# Side Chains at a Nanobody Interface with RecX

Target, regulatory protein RecX: MEDHQLSKSLQSIGKSCFVKNFELFSDAAISDLDAMQFLMDDQGYEQTGARTRVREGRRIIESGRAKDALKIIADARLEDSTLADKAYRLSL

Starting nanobody: QVQLVESGGGLVQPRGSLRLSCAASGFTISTATMSWYRQAPGKEREMVSTIIGFNGATNYSDSVKGRFTISRDNAKNTVYLHMNSLKPEDTAVYYCNAEDWRGDPWGQGTQVTVSS

Modelled complex:
Amino acid sequence: MEDHQLSKSLQSIGKSCFVKNFELFSDAAISDLDAMQFLMDDQGYEQTGARTRVREGRRIIESGRAKDALKIIADARLEDSTLADKAYRLSL
Amino acid sequence: QVQLVESGGGLVQPRGSLRLSCAASGFTISTATMSWYRQAPGKEREMVSTIIGFNGATNYSDSVKGRFTISRDNAKNTVYLHMNSLKPEDTAVYYCNAEDWRGDPWGQGTQVTVSS
């Protein structure tokens, strides 16, 4: 996955969504359908938005670019201090 | 449902060692991000160490680097904090925390007291 593809995928997911749901996206035992349902039920996403976020989030992880994505998010310094701290901790 | 139980705290002499345990139930630690935090009297809770679920990478606060080691035993669903070269400033309640999509539980804490 090239750098511009990574940036585009993060834009499609949203930086906050990627770091908040990192464990969900990285859990290979959870089907895409169940992950989508969790985003819809827990976080209020529409079906199409949830599908895109699961697909793109898992694509970043499966391509081996997770640490780079988390570093980008940590450097962006999200307004939510809990998510900003999480991004920093996960990027190490 | 999801639960963390810390154990292994106690009174220890300076330069001593202690091992804390954090047993998890209701979720599998291998995919979770597991952390130890501590809170000394009159101070804010601070991060001590984290082990990241997806790759097992570890990190440490500067105050404990080289002295503390976080590890996990996925078969026992348990995270450890090995504390060496203990100092009076390490005296605190130590808390285990998980970040998992099933929940983000905290343990009740375990007291570590390093005599001065």

The site was largely helical. It combined hydrophobic RecX residues, including Phe22, Leu24, Ile30, Phe38 and Leu90, with acidic Glu23 and Asp27 and basic Lys86 and Arg89. The starting nanobody met it with all three binding loops, CDR1, CDR2 and CDR3. Numbering here is sequential along each chain and follows no antibody scheme.

Each trial made one or two swaps in the parent sequence, meaning the best nanobody so far, and was compared with it. All structures and outcomes were computed predictions, and none was checked by experiment.

## CDR3 and the charged surface

Trial 1 made the swap Glu99Asp in CDR3, and predicted affinity decreased. Glu99 had rested against RecX Lys86 and formed a salt bridge with RecX Arg89. Aspartate keeps the charge but is one carbon shorter, so reach may have been limiting in this parent sequence. The variant could not be placed reliably on the target, which left that idea unconfirmed.

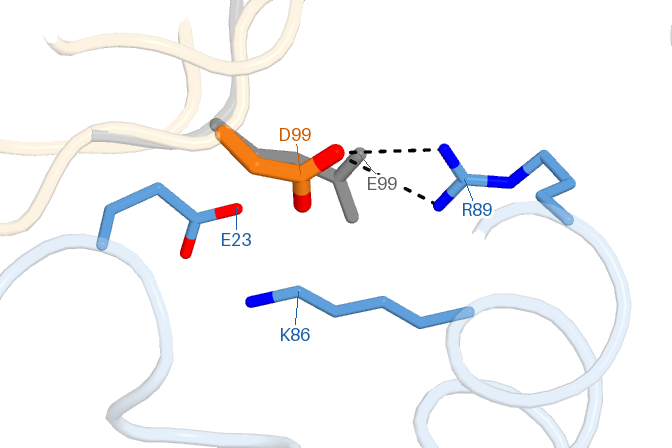
Glu99Asp is shown with the old side chain gray, the new one orange, and RecX Glu23, Lys86 and Arg89 blue. Here and below, any dashes link polar atoms that lie close in one sampled model; some don't hold up in repeat predictions, and the text doesn't count them.

Trial 2 paired Asp100Glu with Arg102Gln and was computed to be unfavorable. Binder Asp100 had only grazed RecX Glu23, whereas Arg102 had made a salt bridge with RecX Asp27. No dependable binding geometry emerged. Losing the positive charge was a plausible cost, as was extending an acid near another acid, but the two effects could not be separated.

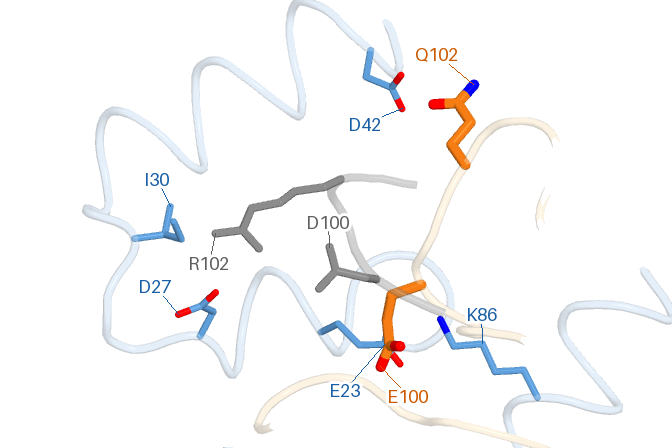
Asp100Glu and Arg102Gln are overlaid on the parent's pose near RecX Glu23, Asp27 and Lys86.

In trial 3, Glu99Gly lowered predicted affinity. Glycine left no side chain to lie against RecX Lys86 or pair with Arg89, and the variant's position on the target was uncertain. The missing charge, a more flexible loop, or both may have been responsible.

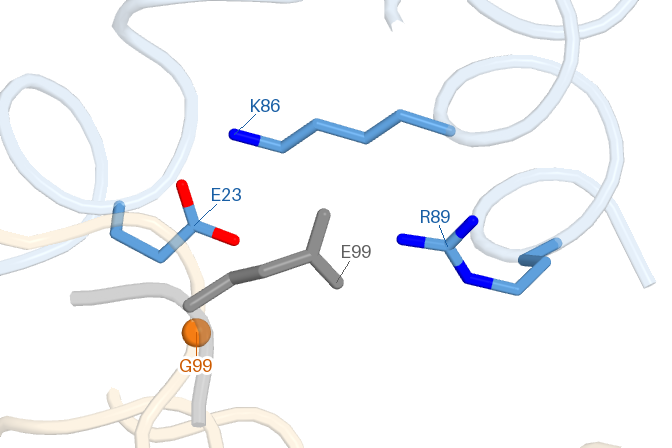
Glu99Gly appears beside RecX Glu23, Lys86 and Arg89.

Trial 4, Trp101Pro, left predicted affinity about unchanged. The tryptophan had covered RecX Leu24, Ile30 and Phe38 and hydrogen-bonded to Asp27; proline instead touched the target's Asn21, Glu23 and Phe38. Binder Thr33 lost its hydrogen bond to RecX Glu23 and its contact with Leu90, and binder Asn59 lost its bond to the target backbone. However, binder Arg102 now lay against RecX Leu24 and Phe38, perhaps compensating by covering some of the vacated hydrophobic surface. The swap was not kept.

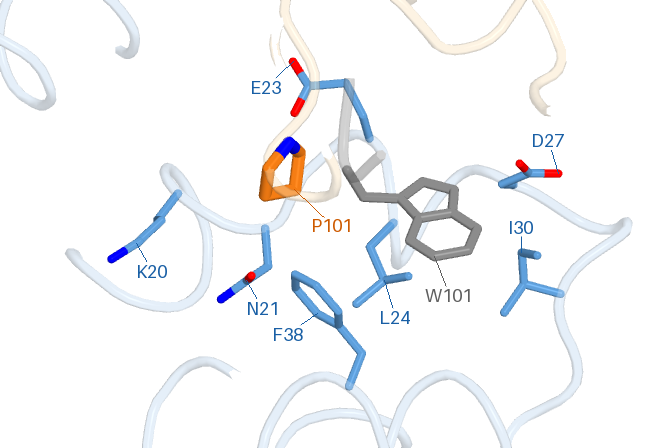
Trp101Pro is drawn among RecX Asn21, Glu23, Leu24, Asp27, Ile30 and Phe38.

## CDR1 and CDR2 against the helices

The CDR2 swap Phe54Leu, in trial 5, was roughly neutral by the score. Phenylalanine had contacted RecX Phe22 and Ala66, while leucine met Phe22, Ser26 and Ile61 of the target. An aromatic ring therefore seemed dispensable here, but the parent sequence stayed as it was.

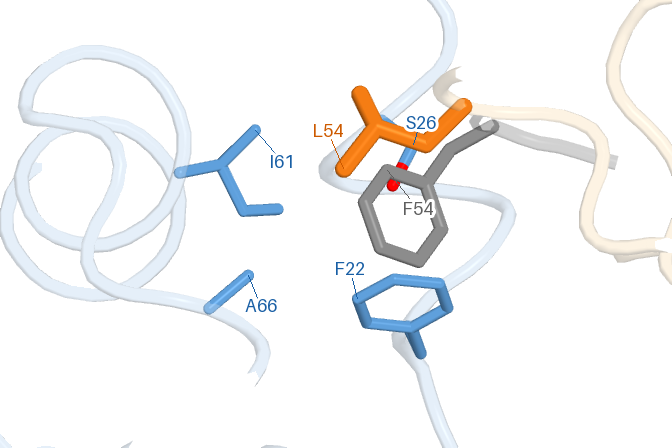
Phe54Leu is shown with RecX Phe22, Ser26, Ile61 and Ala66.

Trial 6 combined Thr31Ser in CDR1 with Ile52Tyr in CDR2, and predicted affinity fell. Thr31 had leaned on RecX Asp27, and Ile52 on RecX Leu90. The variant gave no trustworthy arrangement from which to read new contacts. A bulky tyrosine may have fitted poorly where two aliphatic side chains had met, although the methyl group lost at position 31 could also have mattered.

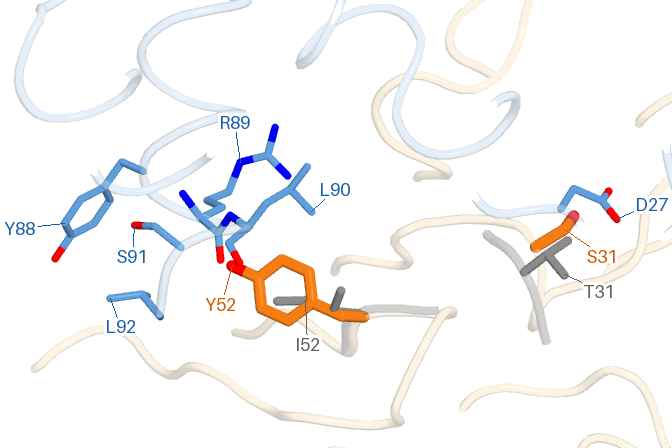
Thr31Ser and Ile52Tyr are superimposed on the parent's pose, with RecX Asp27, Arg89, Leu90 and Leu92.

Trial 7 introduced Ser35Asn in CDR1 and Phe54Gln in CDR2, and predicted affinity rose. Ser35 had scarcely reached RecX Arg89, but the longer asparagine hydrogen-bonded to it; an amide oxygen is a natural acceptor for arginine. Gln54 kept contact with RecX Phe22 and exchanged Ala66 for Ser26. In the nanobody framework, Tyr37 gained a hydrogen bond to RecX Asp85, and Met47 settled against RecX Arg89.

Meanwhile, binder Thr33 lost contact with RecX Leu90, and Trp101 lost its bond to RecX Asp27. The added contacts around the arginine plausibly outweighed these losses, though neither swap was tested alone. Both entered the parent sequence.

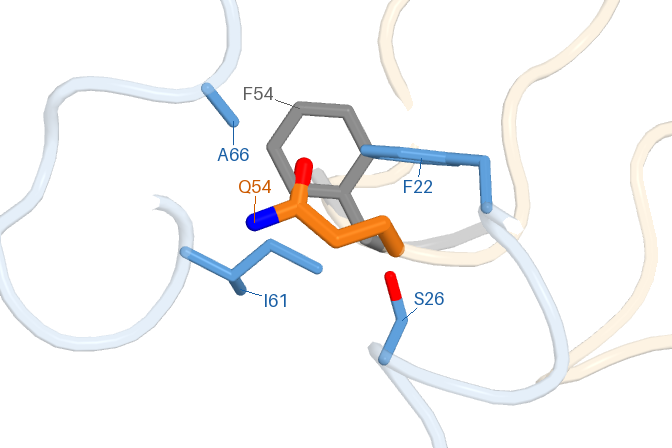
Phe54Gln appears with RecX Phe22, Ser26, Ile61 and Ala66.

## Around RecX Glu23

With Thr33Ile in trial 8, predicted affinity fell steeply. This CDR1 threonine had both nestled against RecX Glu23 and hydrogen-bonded to it. Isoleucine is similarly branched but larger, and it has no hydroxyl to offer a carboxylate. The lost bond was a likely cause, although the new complex could not be modelled with confidence.

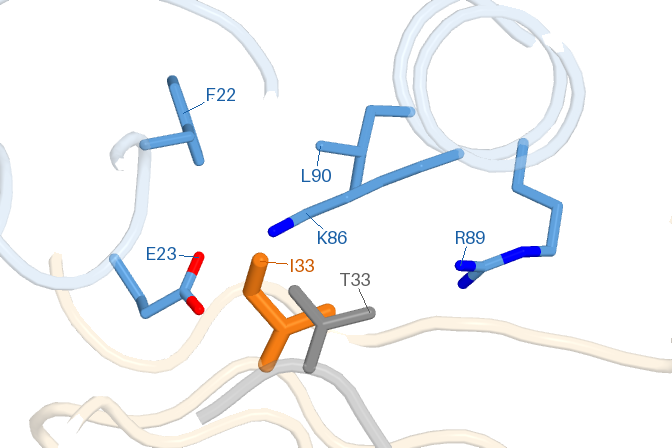
Thr33Ile is drawn near RecX Phe22, Glu23, Arg89 and Leu90.

Trial 9 applied Glu99Asp to the current parent sequence, and predicted affinity increased. Asp99 preserved the contact with RecX Lys86 and the salt bridge to Arg89, despite sitting near the like charge of RecX Glu23. Binder Asn35 also gained close packing against that arginine.

The same swap had been unfavorable in trial 1, before Ser35Asn and Phe54Gln were present. Perhaps the shorter acid fitted better once Asn35 shared its partner. Asp99 was carried forward, a reminder that a rejected swap can fare differently after other positions change.

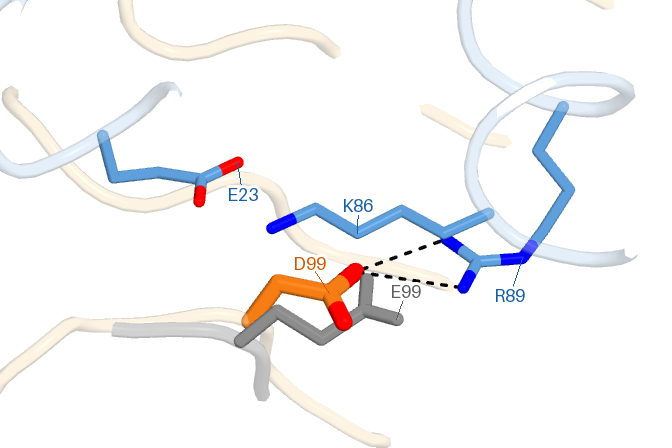
Glu99Asp is shown next to RecX Glu23, Lys86 and Arg89.

Gly53Ala, the CDR2 swap of trial 10, was computed to be favorable. Glycine had made no steady contact, and alanine only brushed RecX Glu23, but the neighboring binder residue Ile52 gained contact with RecX Phe22. The benefit may thus have been indirect, with alanine restricting the loop to a shape that presented Ile52 better. Ala53 joined the parent sequence.

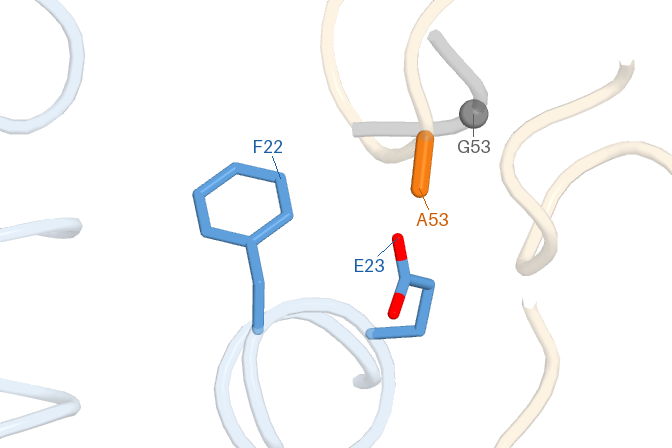
Gly53Ala appears beside RecX Phe22 and Glu23.

## CDR2 and the RecX segment from Arg89 to Leu92

Trial 11 tested Asn59Pro, which was far inferior by the score. Asn59 had hydrogen-bonded to the backbone of RecX Arg89 and Leu92 and rested against the latter. Proline cannot make those side-chain bonds, and its ring constrains the binder's own backbone. Either effect might explain why no convincing placement was found.

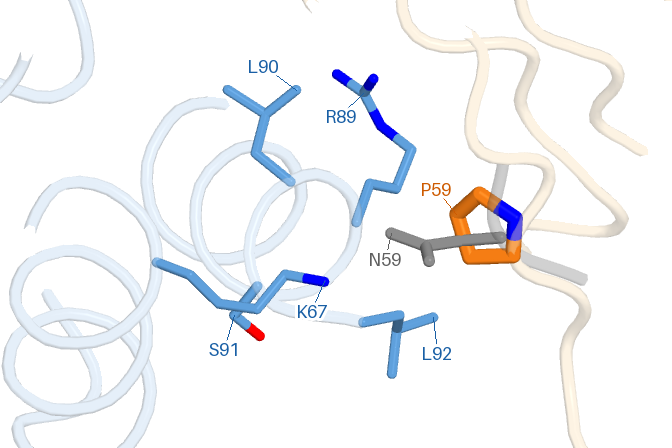
Asn59Pro is shown with RecX Lys67 and residues Arg89 through Leu92.

In trial 12, Thr50Ser decreased predicted affinity. Threonine had made glancing contact with RecX Arg89 and Leu90, and serine kept only the first. Farther away, binder Thr31 lost contact with RecX Asp27. Such small changes explained the result only in part; the threonine methyl may have helped support the loops.

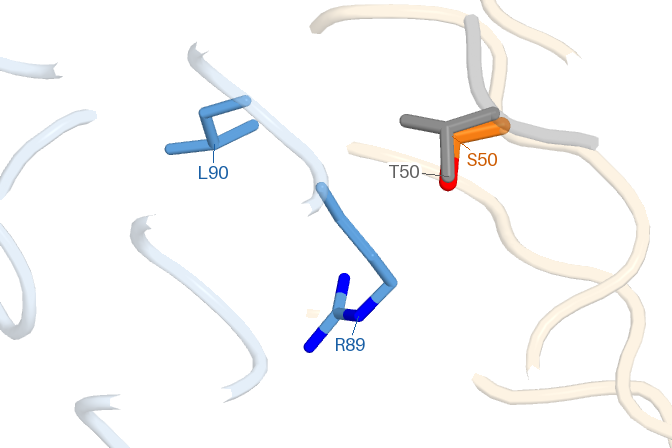
Thr50Ser is drawn alongside RecX Arg89 and Leu90.

## CDR3 on the hydrophobic patch

Trial 13 made the swap Trp101Gln, and predicted affinity fell sharply. Tryptophan had still spanned RecX Leu24, Ile30 and Phe38, whereas the variant had no well-defined position. A flexible polar amide was probably a poor cover for this patch. Because proline had been tolerated in the starting sequence, the preference may have been for nonpolar character more than for tryptophan itself.

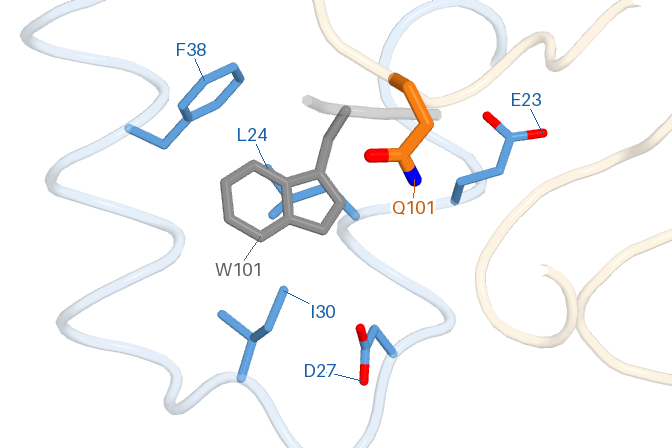
Trp101Gln is laid onto the parent's pose near RecX Leu24, Asp27, Ile30 and Phe38.

## The residues facing RecX Glu23 and Arg89

Thr33Val, in trial 14, was computed to be strongly unfavorable. Valine has nearly the shape of threonine, with a methyl in place of the hydroxyl, so extra bulk was an unlikely explanation. Although the variant's contacts could not be established, the comparison pointed to the hydrogen bond with RecX Glu23 as threonine's main contribution.

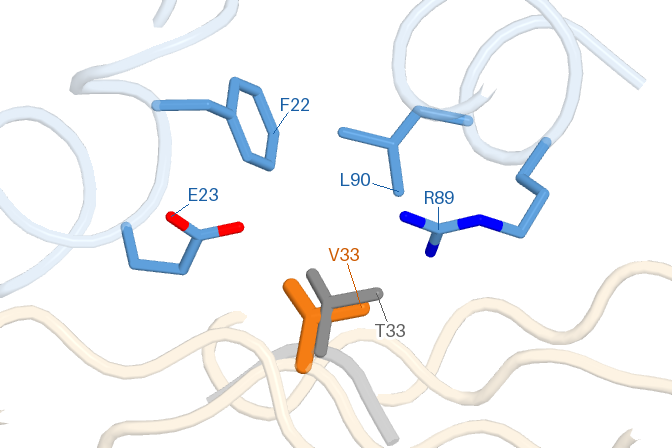
Thr33Val appears with RecX Phe22, Glu23, Arg89 and Leu90.

Trial 15, Asn35Gly, brought a large decrease in predicted affinity. Asn35 had held RecX Arg89 through both packing and a hydrogen bond, and glycine had no side chain for either. No reliable complex was obtained. This single swap supported a role for Asn35 in the current parent sequence, although glycine might also have loosened the local fold.

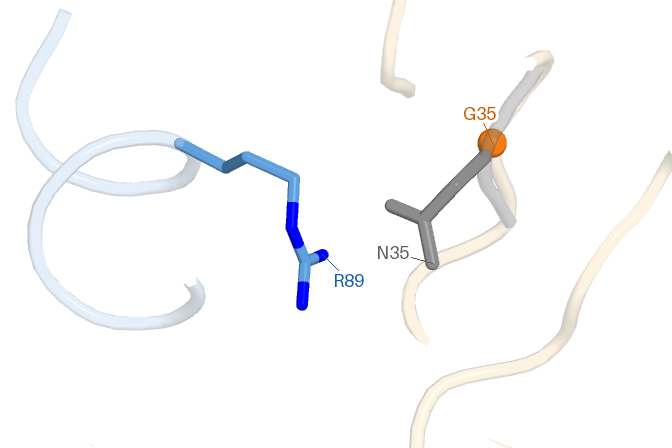
Asn35Gly is overlaid on the parent's pose beside RecX Arg89.

In trial 16, Ala53Phe was much inferior by the score. Alanine had lain just within reach of RecX Glu23, and the phenylalanine variant could not be positioned with any certainty. A space that accepted a methyl probably could not hold a phenyl ring, especially beside a charged group.

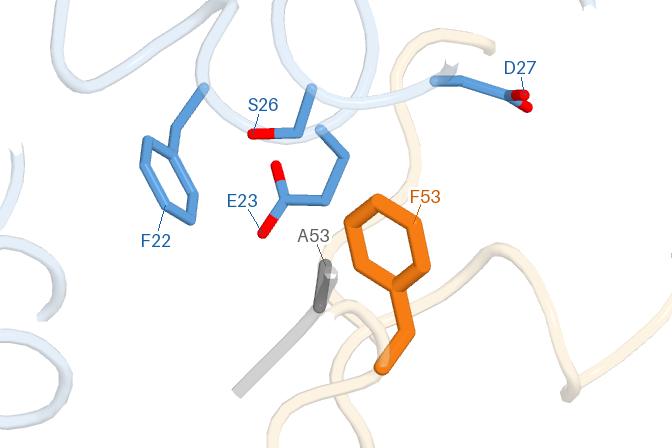
Ala53Phe is shown among RecX Phe22, Glu23, Ser26 and Asp27.

Trial 17 tried Thr33Ile in the parent sequence that now carried Ala53 and Asp99, and predicted affinity decreased greatly. Isoleucine lay against RecX Glu23 and Leu90 but made no hydrogen bond. Binder Ile52 lost contact with RecX Phe22, and binder Asp104 replaced Asp99 as the like charge near RecX Glu23. As in the other trials at position 33, a nonpolar side chain apparently could not stand in for the hydroxyl.

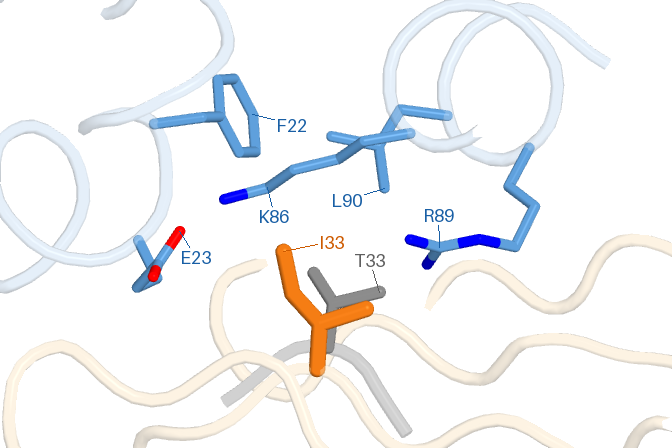
Thr33Ile is drawn with RecX Phe22, Glu23, Lys86, Arg89 and Leu90.

## The whole interface

The best design was the one from trial 10, carrying Ser35Asn, Gly53Ala, Phe54Gln and Glu99Asp. It was far superior to the starting nanobody by the score, and its interface was predicted with moderate confidence.

Final nanobody: QVQLVESGGGLVQPRGSLRLSCAASGFTISTATMNWYRQAPGKEREMVSTIIAQNGATNYSDSVKGRFTISRDNAKNTVYLHMNSLKPEDTAVYYCNADDWRGDPWGQGTQVTVSS

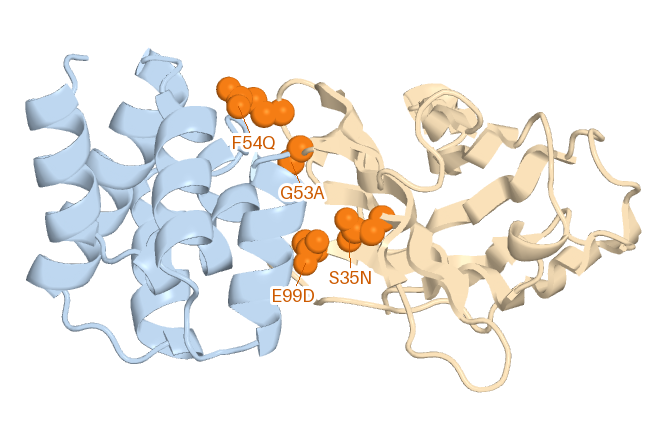
The final complex is shown with RecX pale blue, the nanobody pale orange, and the side chains that differ from the start as orange spheres.

The predictions favored a binder that surrounded RecX Arg89, using an amide at position 35 and an acid at 99, supported by framework Tyr37 and Met47. Aspartate was preferred to glutamate at 99 only after Asn35 and Gln54 were in place. They also favored two other polar anchors, the hydroxyl of Thr33 for RecX Glu23 and the amide of Asn59 for the target backbone.

Among the nonpolar contacts, the favored design placed Trp101 over RecX Leu24, Ile30 and Phe38, and Ile52 against RecX Phe22 and Leu90. Binder position 53 did best with a small alanine, and position 50 with threonine over serine, while position 54 appeared tolerant. The changes to avoid, by these predictions, were nonpolar replacements at 33, glycine at 35 or 99, a bulky ring at 53, proline at 59 and glutamine at 101.